# Designing a minibinder against a globin domain-containing protein from Seminavis robusta

Target sequence: MDALAFFDGECYFGIVSEVSESWDRVKMIESYDEMFGATLFKCMYDIAPDAWTPFAFTADDVEQKNEKFMVFAKRFVRMLDLAVHMLGPDMDIVAEEMMDLGPAHARYGVTARHFELMGQALGHTLEKVLSSRDCTPSTKHSWEKIFSFMSAYMLEGAKSV

Starting binder sequence: MSKIERLVVRLFIRLALRYLKRRQKEGEDSEEVRKELKLYEEYVKLDIEVDDLYDEYEEVFAQ

In silico complex, binder last:
């Protein structure tokens, strides 16, 4: 299945370009992986403090940027960075790997609600780390589409037995 | 390492493997790329701790 069908074809290139350009702006920040990761997870915990029990970190770990939390947060952001780099020519690959790990996510208690909350937190994080000039409503919409793409395949994989 | 942490690392390794294979095909075929490919392929075959592989991957992709 061509992953481009998920985006209705016509908007795909523009969406990927806007995500890539804004992400390049994020990567210009010193220690962007630590900064973005800490900000993202704080937004997640602020939105829904009790939703993240599948993660081994408390709200205090996130707020205080404890060492073990920061190692995890950096790994998460580096994974996101790789996925963003692959969205252009390798989008089908990203979809396949997301789907293949869907069952593991389900076994570990990750749900559609977690992805919805994470997507919301991602938008808030971009607003916090980028200027309003670099993070417009179009920017946030493009990221919503990309995150929905990745999570849709993972959730589809989670439905398999 | 928690189950979610292992899952994030597993996804990362799987994506990195396929990304490096693409770079190799597109002419970025260095000794370091070949070394990383061997490590990630061995990890997929074996049940080993991924923290060591992540540190090596970070060095490759941070450049």
């Amino acid at each position: 299945m061509d992953a481009l069908a998920f985006f209705d074809g016509e908007c795909y290139f523009g969406i990927v370009s806007e995500v890539s350009e804004s992400w390049d702006r994020v990567k210009m920040i010193e220690s962007y992986d630590e900064m973005f990761g800490a900000t993202l997870f704080k937004c997640m915990y602020d939105i829904a403090p009790d939703a993240w029990t599948p993660f081994a970190f408390t709200a205090d770990d996130v707020e205080q940027k404890n060492e073990k939390f920061m190692v995890f947060a950096k790994r998460f952001v580096r994974m996101l960075d790789l996925a963003v780099h692959m969205l252009g020519p390798d989008m089908d690959i990203v979809a396949e790997e997301m789907m293949d790990l869907g069952p593991a996510h389900a076994r570990y208690g990750v749900t559609a609600r977690h992805f919805e909350l994470m997507g919301q937190a991602l938008g808030h994080t971009l607003e916090k780390v980028l200027s309003s000039r670099d993070c417009t409503p179009s920017t946030k919409h493009s990221w919503e589409k990309i995150f929905s793409f990745m999570s849709a395949y993972m959730l589809e994989g989670a439905k398999s037995v | 390492m928690s189950k979610i942490e292992r899952l994030v690392v597993r996804l990362f390794i799987r994506l990195a493997l396929r990304y490096l294979k693409r770079r190799q095909k597109e002419g970025e075929d260095s000794e370091e790329v070949r070394k990383e490919l061997k490590l990630y392929e061995e990890y997929v075959k074996l049940d080993i701790e991924v923290d060591d592989l992540y540190d090596e991957y970070e060095e490759v992709f941070a450049q």

All structures here were predicted, and every effect came from comparing computed interfaces rather than from measurement.

## Step 1. Positions 12 and 43

The binder received two substitutions, phenylalanine 12 to tyrosine and tyrosine 43 to leucine. Phe12, in the first helix, lay against the target's Arg78, Met79 and Leu82, while Tyr43, in the second, had no lasting contact.

The pair was predicted to strengthen binding and was kept. Tyr12 had the same partners, and Leu43 stayed clear of the target. A hydroxyl may suit the polar surroundings of Arg78, but neither substitution was tested alone.

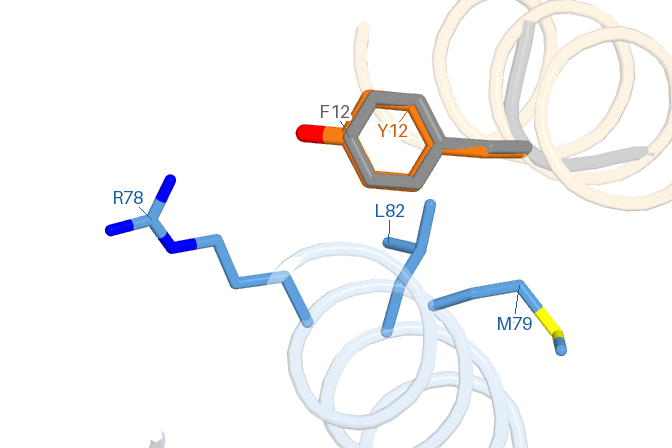
Phenylalanine 12 to tyrosine beside the target's Arg78, Met79 and Leu82, with the old side chain gray, the new one orange and target residues blue. Dashes in these pictures mark polar contacts in a single prediction; the description keeps to bonds found in a majority of the models.

## Step 2. Position 16

Alanine 16 was changed to leucine. This first-helix alanine had only grazed the target's Leu82.

The predicted effect was positive, and the leucine was carried forward. It packed against Leu82, and the binder's Tyr19 gained a hydrogen bond to the target's His85. The longer side chain probably covered hydrophobic surface that a methyl group could hardly reach.

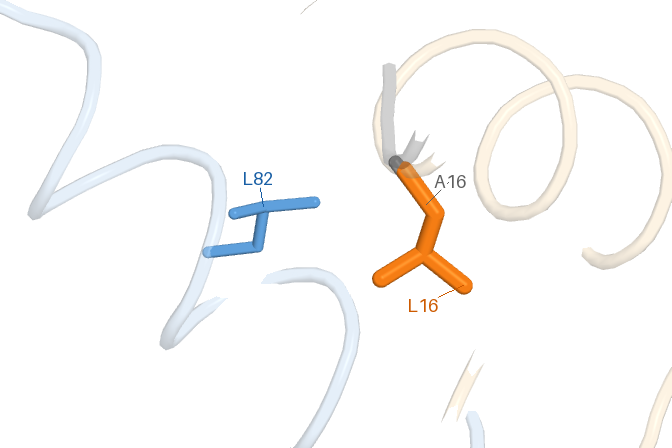
Alanine 16 to leucine beside the target's Leu82.

## Step 3. Position 2

Serine 2, in the binder's opening loop, rested on the target's Ala56 and was changed to asparagine.

The substitution was predicted to be neutral and was not retained. Asn2 also rested on Ala56, suggesting that either small polar residue served here.

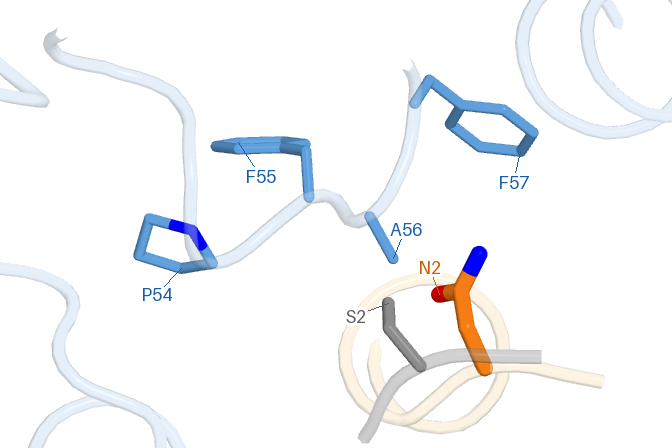
Serine 2 to asparagine near the target's Pro54, Phe55, Ala56 and Phe57.

## Step 4. Positions 2, 40 and 51

This step combined serine 2 to phenylalanine, tyrosine 40 to tryptophan and aspartate 51 to glutamine. Ser2 touched the target's Ala56, Tyr40 brushed its Arg75, and Asp51, in the third helix, had no persistent partner in the best design so far.

The set was predicted to destabilize the complex severely and was discarded. The variant could not be placed reliably on the target. The larger rings may have crowded the interface, but the cause remained unresolved.

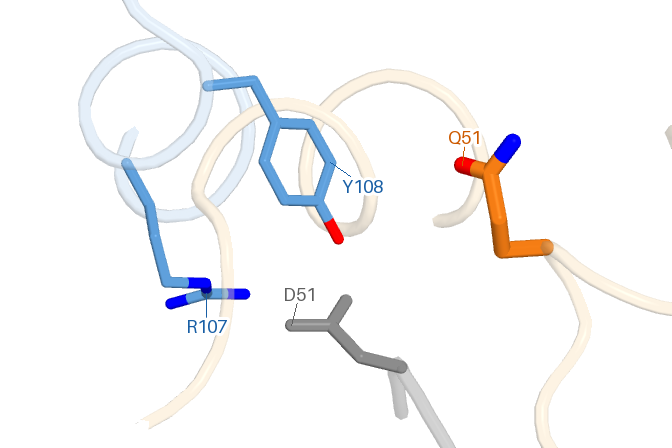
Aspartate 51 to glutamine, overlaid on the earlier design's pose, with the target's Arg107 and Tyr108.

## Step 5. Positions 2, 41, 48 and 56

The substitutions were serine 2 to asparagine, glutamate 41 to tyrosine, isoleucine 48 to proline and glutamate 56 to methionine. Only Ser2 consistently touched the target, at Ala56.

Together they were predicted to stabilize the complex, and all were adopted. Asn2 stayed on Ala56, the others remained off the interface, and the binder's Leu7 lost contact with the target's Leu101. The contacts did not explain the gain. Since Asn2 alone had been neutral, the other substitutions probably contributed, perhaps through Pro48 stiffening the loop before the third helix.

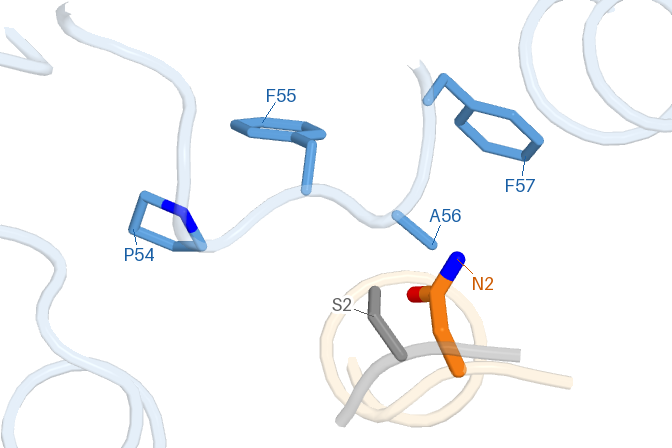
Serine 2 to asparagine alongside the target loop from Pro54 to Phe57.

## Step 6. Positions 4 and 6

Early in the first helix, isoleucine 4 to alanine was paired with arginine 6 to lysine. Ile4 sat against the target's Pro54, Phe55 and Tyr108, whereas Arg6 had no regular partner.

This pair was predicted to be beneficial and joined the best design so far. Ala4 touched the target's Phe55, Ala56 and Phe72, and the backbones of both Ala4 and the binder's Lys3 hydrogen-bonded to that of Phe55. The binder's Asn2 reached the target's Phe57, and Lys6 skimmed its Tyr108. A smaller residue at position 4 may have let the main chains approach, although Lys6 could also have contributed.

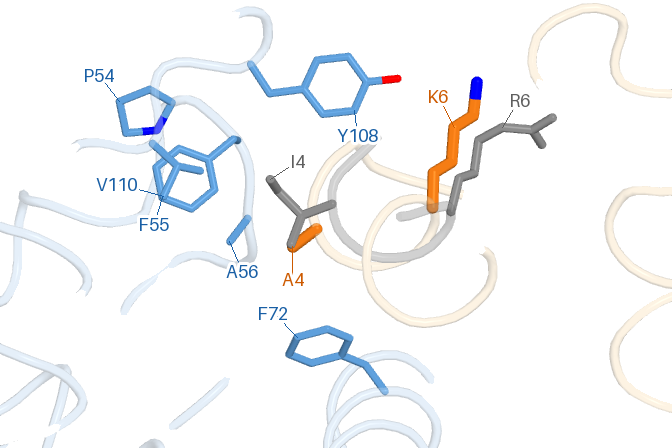
Isoleucine 4 to alanine and arginine 6 to lysine, with target residues including Phe55, Ala56, Phe72 and Tyr108.

## Step 7. Position 62

Alanine 62, at the end of the third helix and off the interface, was changed to serine.

Predicted binding was essentially unchanged, so the alanine stayed. Ser62 likewise found no partner, which probably explained why its hydroxyl mattered so little.

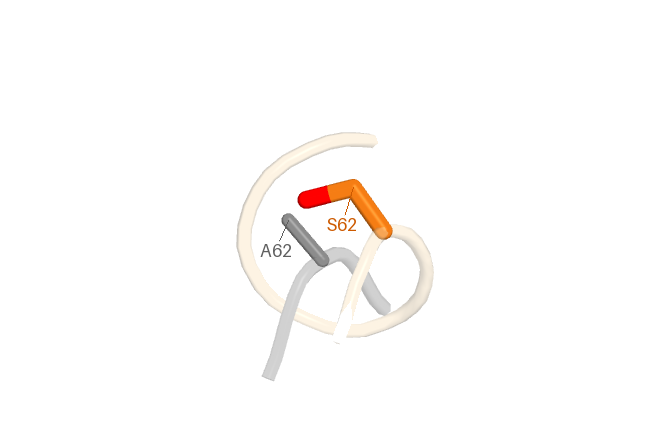
Alanine 62 to serine, with no target residue near enough to draw.

## Step 8. Positions 10 and 36

Arginine 10 to glutamine was combined with glutamate 36 to aspartate. Arg10 lay on the target's Leu101, near the like-charged Arg107, and Glu36, in the second helix, formed a salt bridge with the target's Arg78.

The pair was predicted to weaken binding and was dropped. Gln10 still touched Leu101, but Asp36, one carbon shorter than glutamate, lost the bridge. The binder's Arg22 and Arg23 also lost bridges to the target's Asp92 and Asp90, respectively. These losses apparently outweighed any relief of repulsion and a new bridge from the binder's Glu5 to the target's Lys68.

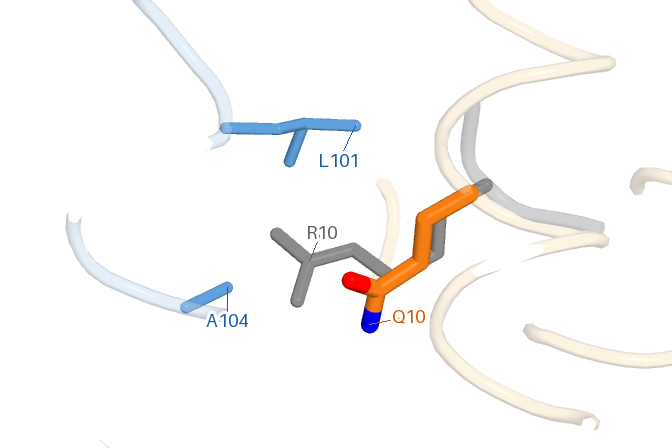
Arginine 10 to glutamine beside the target's Leu101 and Ala104.

## Step 9. Positions 3, 5, 16 and 18

The first helix received lysine 3 to glutamate, glutamate 5 to lysine, leucine 16 to tyrosine and arginine 18 to alanine. On the target, Lys3 had touched Phe55 and Tyr108, Glu5 had met Phe57 and Phe72, and Leu16 had covered Leu82. Arg18 had lain on Ile93 and paired with Glu96 and Glu97.

The predicted effect was strongly negative, and the set was rejected. No dependable binding arrangement emerged. Alanine could not replace Arg18's salt bridges, a plausible cost, though the charge reversals or the tyrosine could also have been responsible.

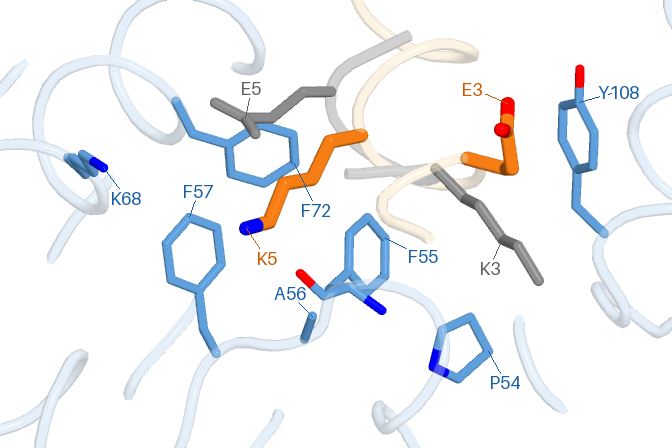
Glutamate 5 to lysine and lysine 3 to glutamate, with target residues including Phe55, Phe57, Lys68, Phe72 and Tyr108.

## Step 10. Position 40

Tyrosine 40 to tryptophan was tried by itself. This second-helix tyrosine now rested on the target's Arg75.

The substitution was predicted to be deleterious, so Tyr40 remained. Trp40 touched both Arg75 and Arg78 of the target, and the binder's Leu43 also reached Arg75, but its Tyr19 came away from the target's Leu82. The larger ring may have gained local contact by displacing the first helix, which would also fit step 4.

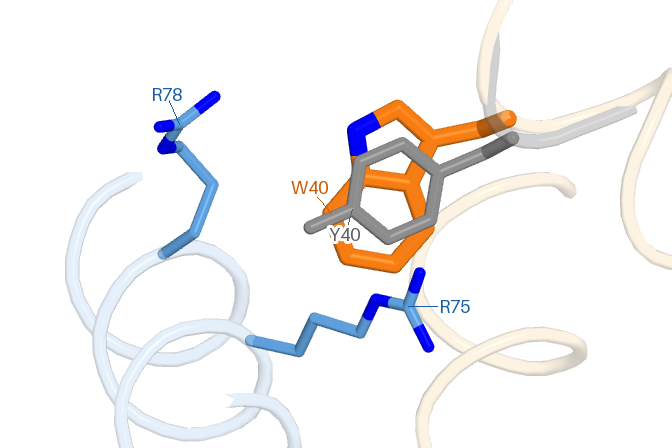
Tyrosine 40 to tryptophan beside the target's Arg75 and Arg78.

## Step 11. Positions 7, 10, 12 and 16

This step introduced leucine 7 to lysine, arginine 10 to threonine, tyrosine 12 to glutamine and leucine 16 to phenylalanine. Leu7 had nestled against the target's Ala104, His105 and Tyr108, and Arg10 against its Leu101. Tyr12 had covered the target's Arg78, Met79 and Leu82, sharing the last with Leu16.

Binding was predicted to weaken sharply, and none was kept. The variant's position on the target was uncertain. Putting lysine and glutamine on the helix's hydrophobic face probably cost much of its packing, though no substitution was isolated.

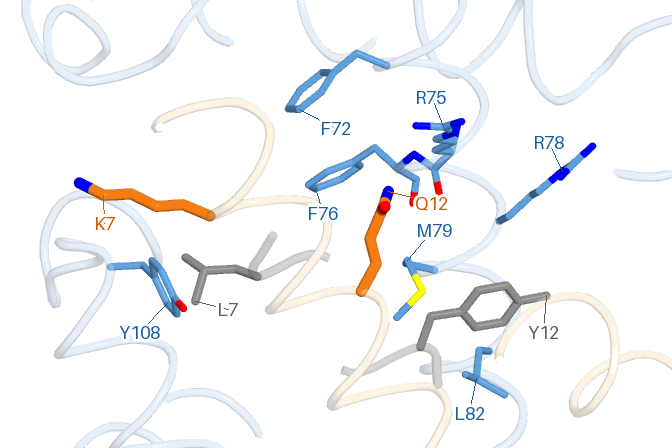
Tyrosine 12 to glutamine and leucine 7 to lysine, with target residues including Arg78, Met79, Leu82 and Tyr108.

## Step 12. Positions 13, 37 and 61

Each helix received one substitution: isoleucine 13 to leucine, leucine 37 to isoleucine and phenylalanine 61 to methionine. None of these residues consistently touched the target in the best design so far.

The trio was predicted to stabilize the complex and was carried forward. The new residues also stayed off the interface, so contacts offered no explanation. The binder's own helices may have packed together better.

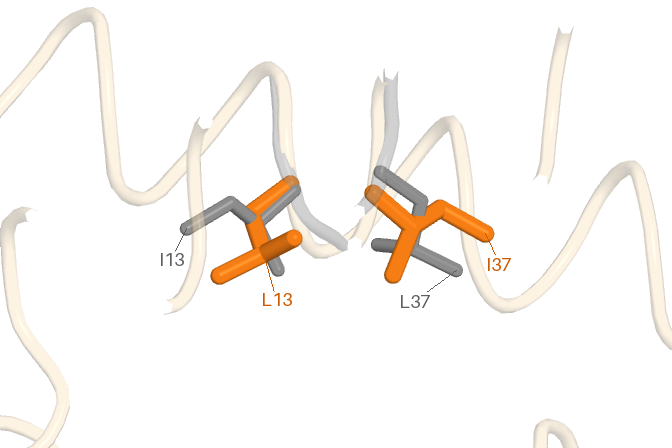
Isoleucine 13 to leucine and leucine 37 to isoleucine, with no target residue near enough to draw.

## Step 13. Positions 3, 11, 16 and 43

The substitutions were lysine 3 to glutamine, leucine 11 to phenylalanine, leucine 16 to valine and leucine 43 to phenylalanine. Lys3 touched the target's Phe55 and Tyr108, and Leu11 sat among its Met79, Glu97, Met98 and Leu101. Leu16 met the target's Leu82, and Leu43 grazed its Arg75.

The combination was predicted to be highly deleterious and was set aside. Phe11 and Val16 kept their partners, Phe43 leaned on Arg75, and Gln3 hydrogen-bonded to Tyr108 but left Phe55. The binder's Ala4 lost its backbone hydrogen bond, and its Asn2 left the target's Phe57. Added bulk or the loss of Lys3 may have loosened this end of the helix.

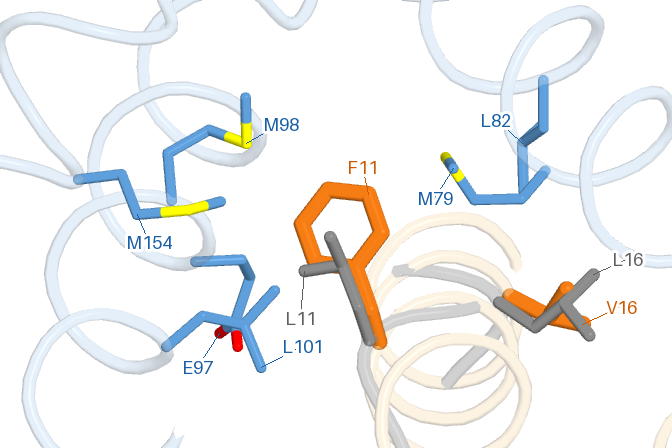
Leucine 11 to phenylalanine and leucine 16 to valine, with target residues including Met79, Leu82, Met98 and Leu101.

## Step 14. Positions 10, 15 and 16

Arginine 10 to asparagine accompanied leucine 15 to lysine and leucine 16 to phenylalanine. Arg10 had touched the target's Leu101, Leu15 its Met86, Val94 and Glu97, and Leu16 its Leu82.

A large destabilization of the complex was predicted, and the best design so far stood. No trustworthy placement was found. A charge at the largely hydrophobic site of Leu15 was a likely burden, although the other substitutions could have shared the blame.

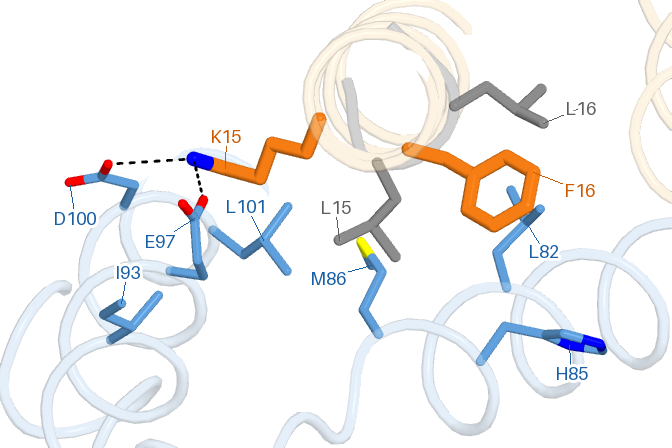
Leucine 15 to lysine and leucine 16 to phenylalanine, with target residues including Leu82, Met86 and Glu97.

## Step 15. Positions 8, 14, 19 and 36

This step combined valine 8 to glutamate, arginine 14 to isoleucine, tyrosine 19 to methionine and glutamate 36 to aspartate. On the target, Val8 sat among Phe72, Arg75, Phe76 and Met79, while Arg14 touched Leu101 and paired with Glu97 and Asp100. Tyr19 covered Leu82 and Met86 and hydrogen-bonded to His85, and Glu36 paired with Arg78.

The set was predicted to weaken binding greatly and was discarded. Glu8 hydrogen-bonded to the backbone of Phe76 but no longer packed on that residue or Met79. Ile14 and Asp36 made no salt bridges, Met19 lost His85, and the binder's Ala4 lost its backbone hydrogen bond. Placing an acid among hydrophobic residues while removing polar partnerships probably compounded the cost.

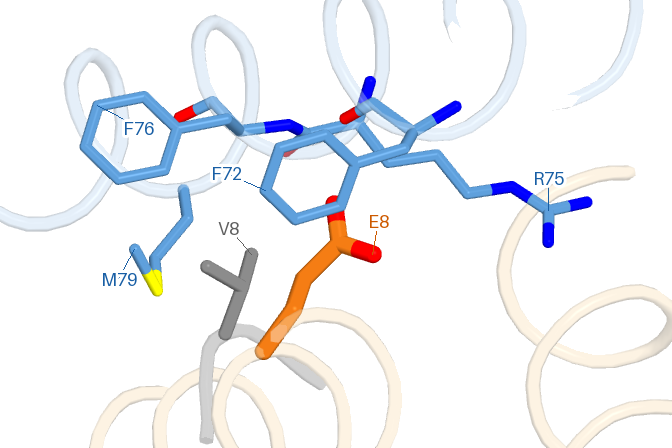
Valine 8 to glutamate among the target's Phe72, Arg75, Phe76 and Met79.

## Step 16. Positions 1, 7, 22 and 36

The binder received methionine 1 to valine, leucine 7 to phenylalanine, arginine 22 to serine and glutamate 36 to glutamine. Met1 had skimmed the target's Arg75, and Leu7 had met its Ala104, His105 and Tyr108. Arg22 had touched the target's Ile93 and paired with its Asp90 and Asp92, while Glu36 had paired with its Arg78.

The predicted effect was markedly negative, and the set was not adopted. Val1, Ser22 and Gln36 had no lasting contacts, Phe7 lost Ala104, and the binder's Ala4 again lost its backbone hydrogen bond. The missing charges probably mattered, and the ring may have fitted less closely than leucine.

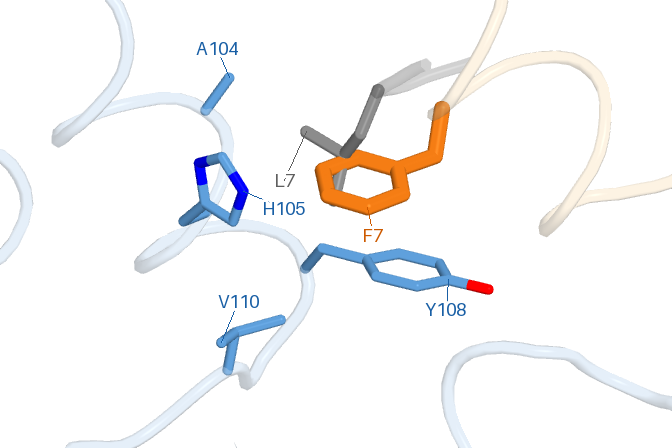
Leucine 7 to phenylalanine beside the target's Ala104, His105, Tyr108 and Val110.

## Step 17. Positions 15 and 18

Leucine 15 to tryptophan was paired with arginine 18 to glutamine. Leu15 lay against the target's Met86, Val94 and Glu97, while Arg18 touched its Ile93 and formed salt bridges with its Glu96 and Glu97.

The pair was predicted to destabilize the complex drastically and was rejected. The variant had no reliable position on the target. Tryptophan may have been too large for the site, and glutamine lacked the charge to pair with the glutamates.

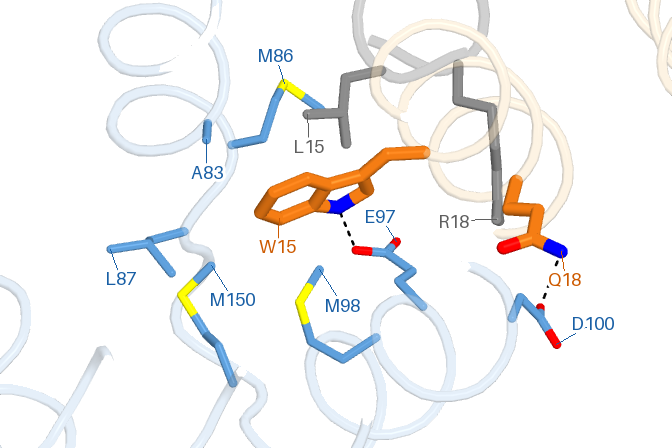
Leucine 15 to tryptophan and arginine 18 to glutamine, with target residues including Met86, Glu97, Met98 and Asp100.

## What the predictions favored

The best design overall came from step 12 and also carried the substitutions of steps 1, 2, 5 and 6. It had a confidently modelled interface and was predicted to bind far more strongly than the starting design.

Final binder sequence: MNKAEKLVVRLYLRLLLRYLKRRQKEGEDSEEVRKEIKLYYELVKLDPEVDDLYDMYEEVMAQ

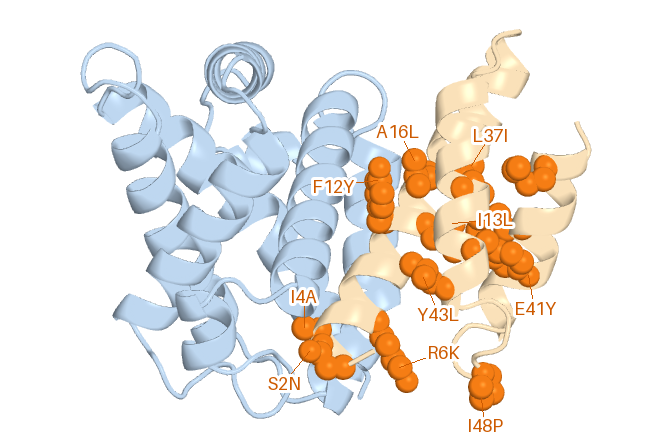
The whole final complex, with the target pale blue, the binder pale orange and side chains that differ from the start as orange spheres.

The binder's first helix carried most of the interface. The predictions favored moderately sized aliphatic residues at Leu7, Val8, Leu11, Leu15 and Leu16, facing a target surface that included Phe72, Phe76, Met79, Leu82, Met86, Leu101 and Tyr108. Of these, only Leu16 was tested alone, against alanine. Tyrosines suited the partly polar margins, with Tyr12 by the target's Arg78, Tyr19 by its His85 and Tyr40 by its Arg75. A small residue at binder position 4 accompanied backbone hydrogen bonding to the target's Phe55.

Around this core, the favored designs used long charged side chains. The binder's Arg14 and Arg18 met the target's Glu96, Glu97 and Asp100, and its Arg22 and Arg23 met the target's Asp90 and Asp92. The binder's Glu36 reached the target's Arg78, which neither aspartate nor glutamine did.

The clearest single substitution to avoid was tryptophan at binder position 40. Combined substitutions also argued, less directly, against charges or large rings at the aliphatic positions and against shortening or neutralizing the residues that formed salt bridges.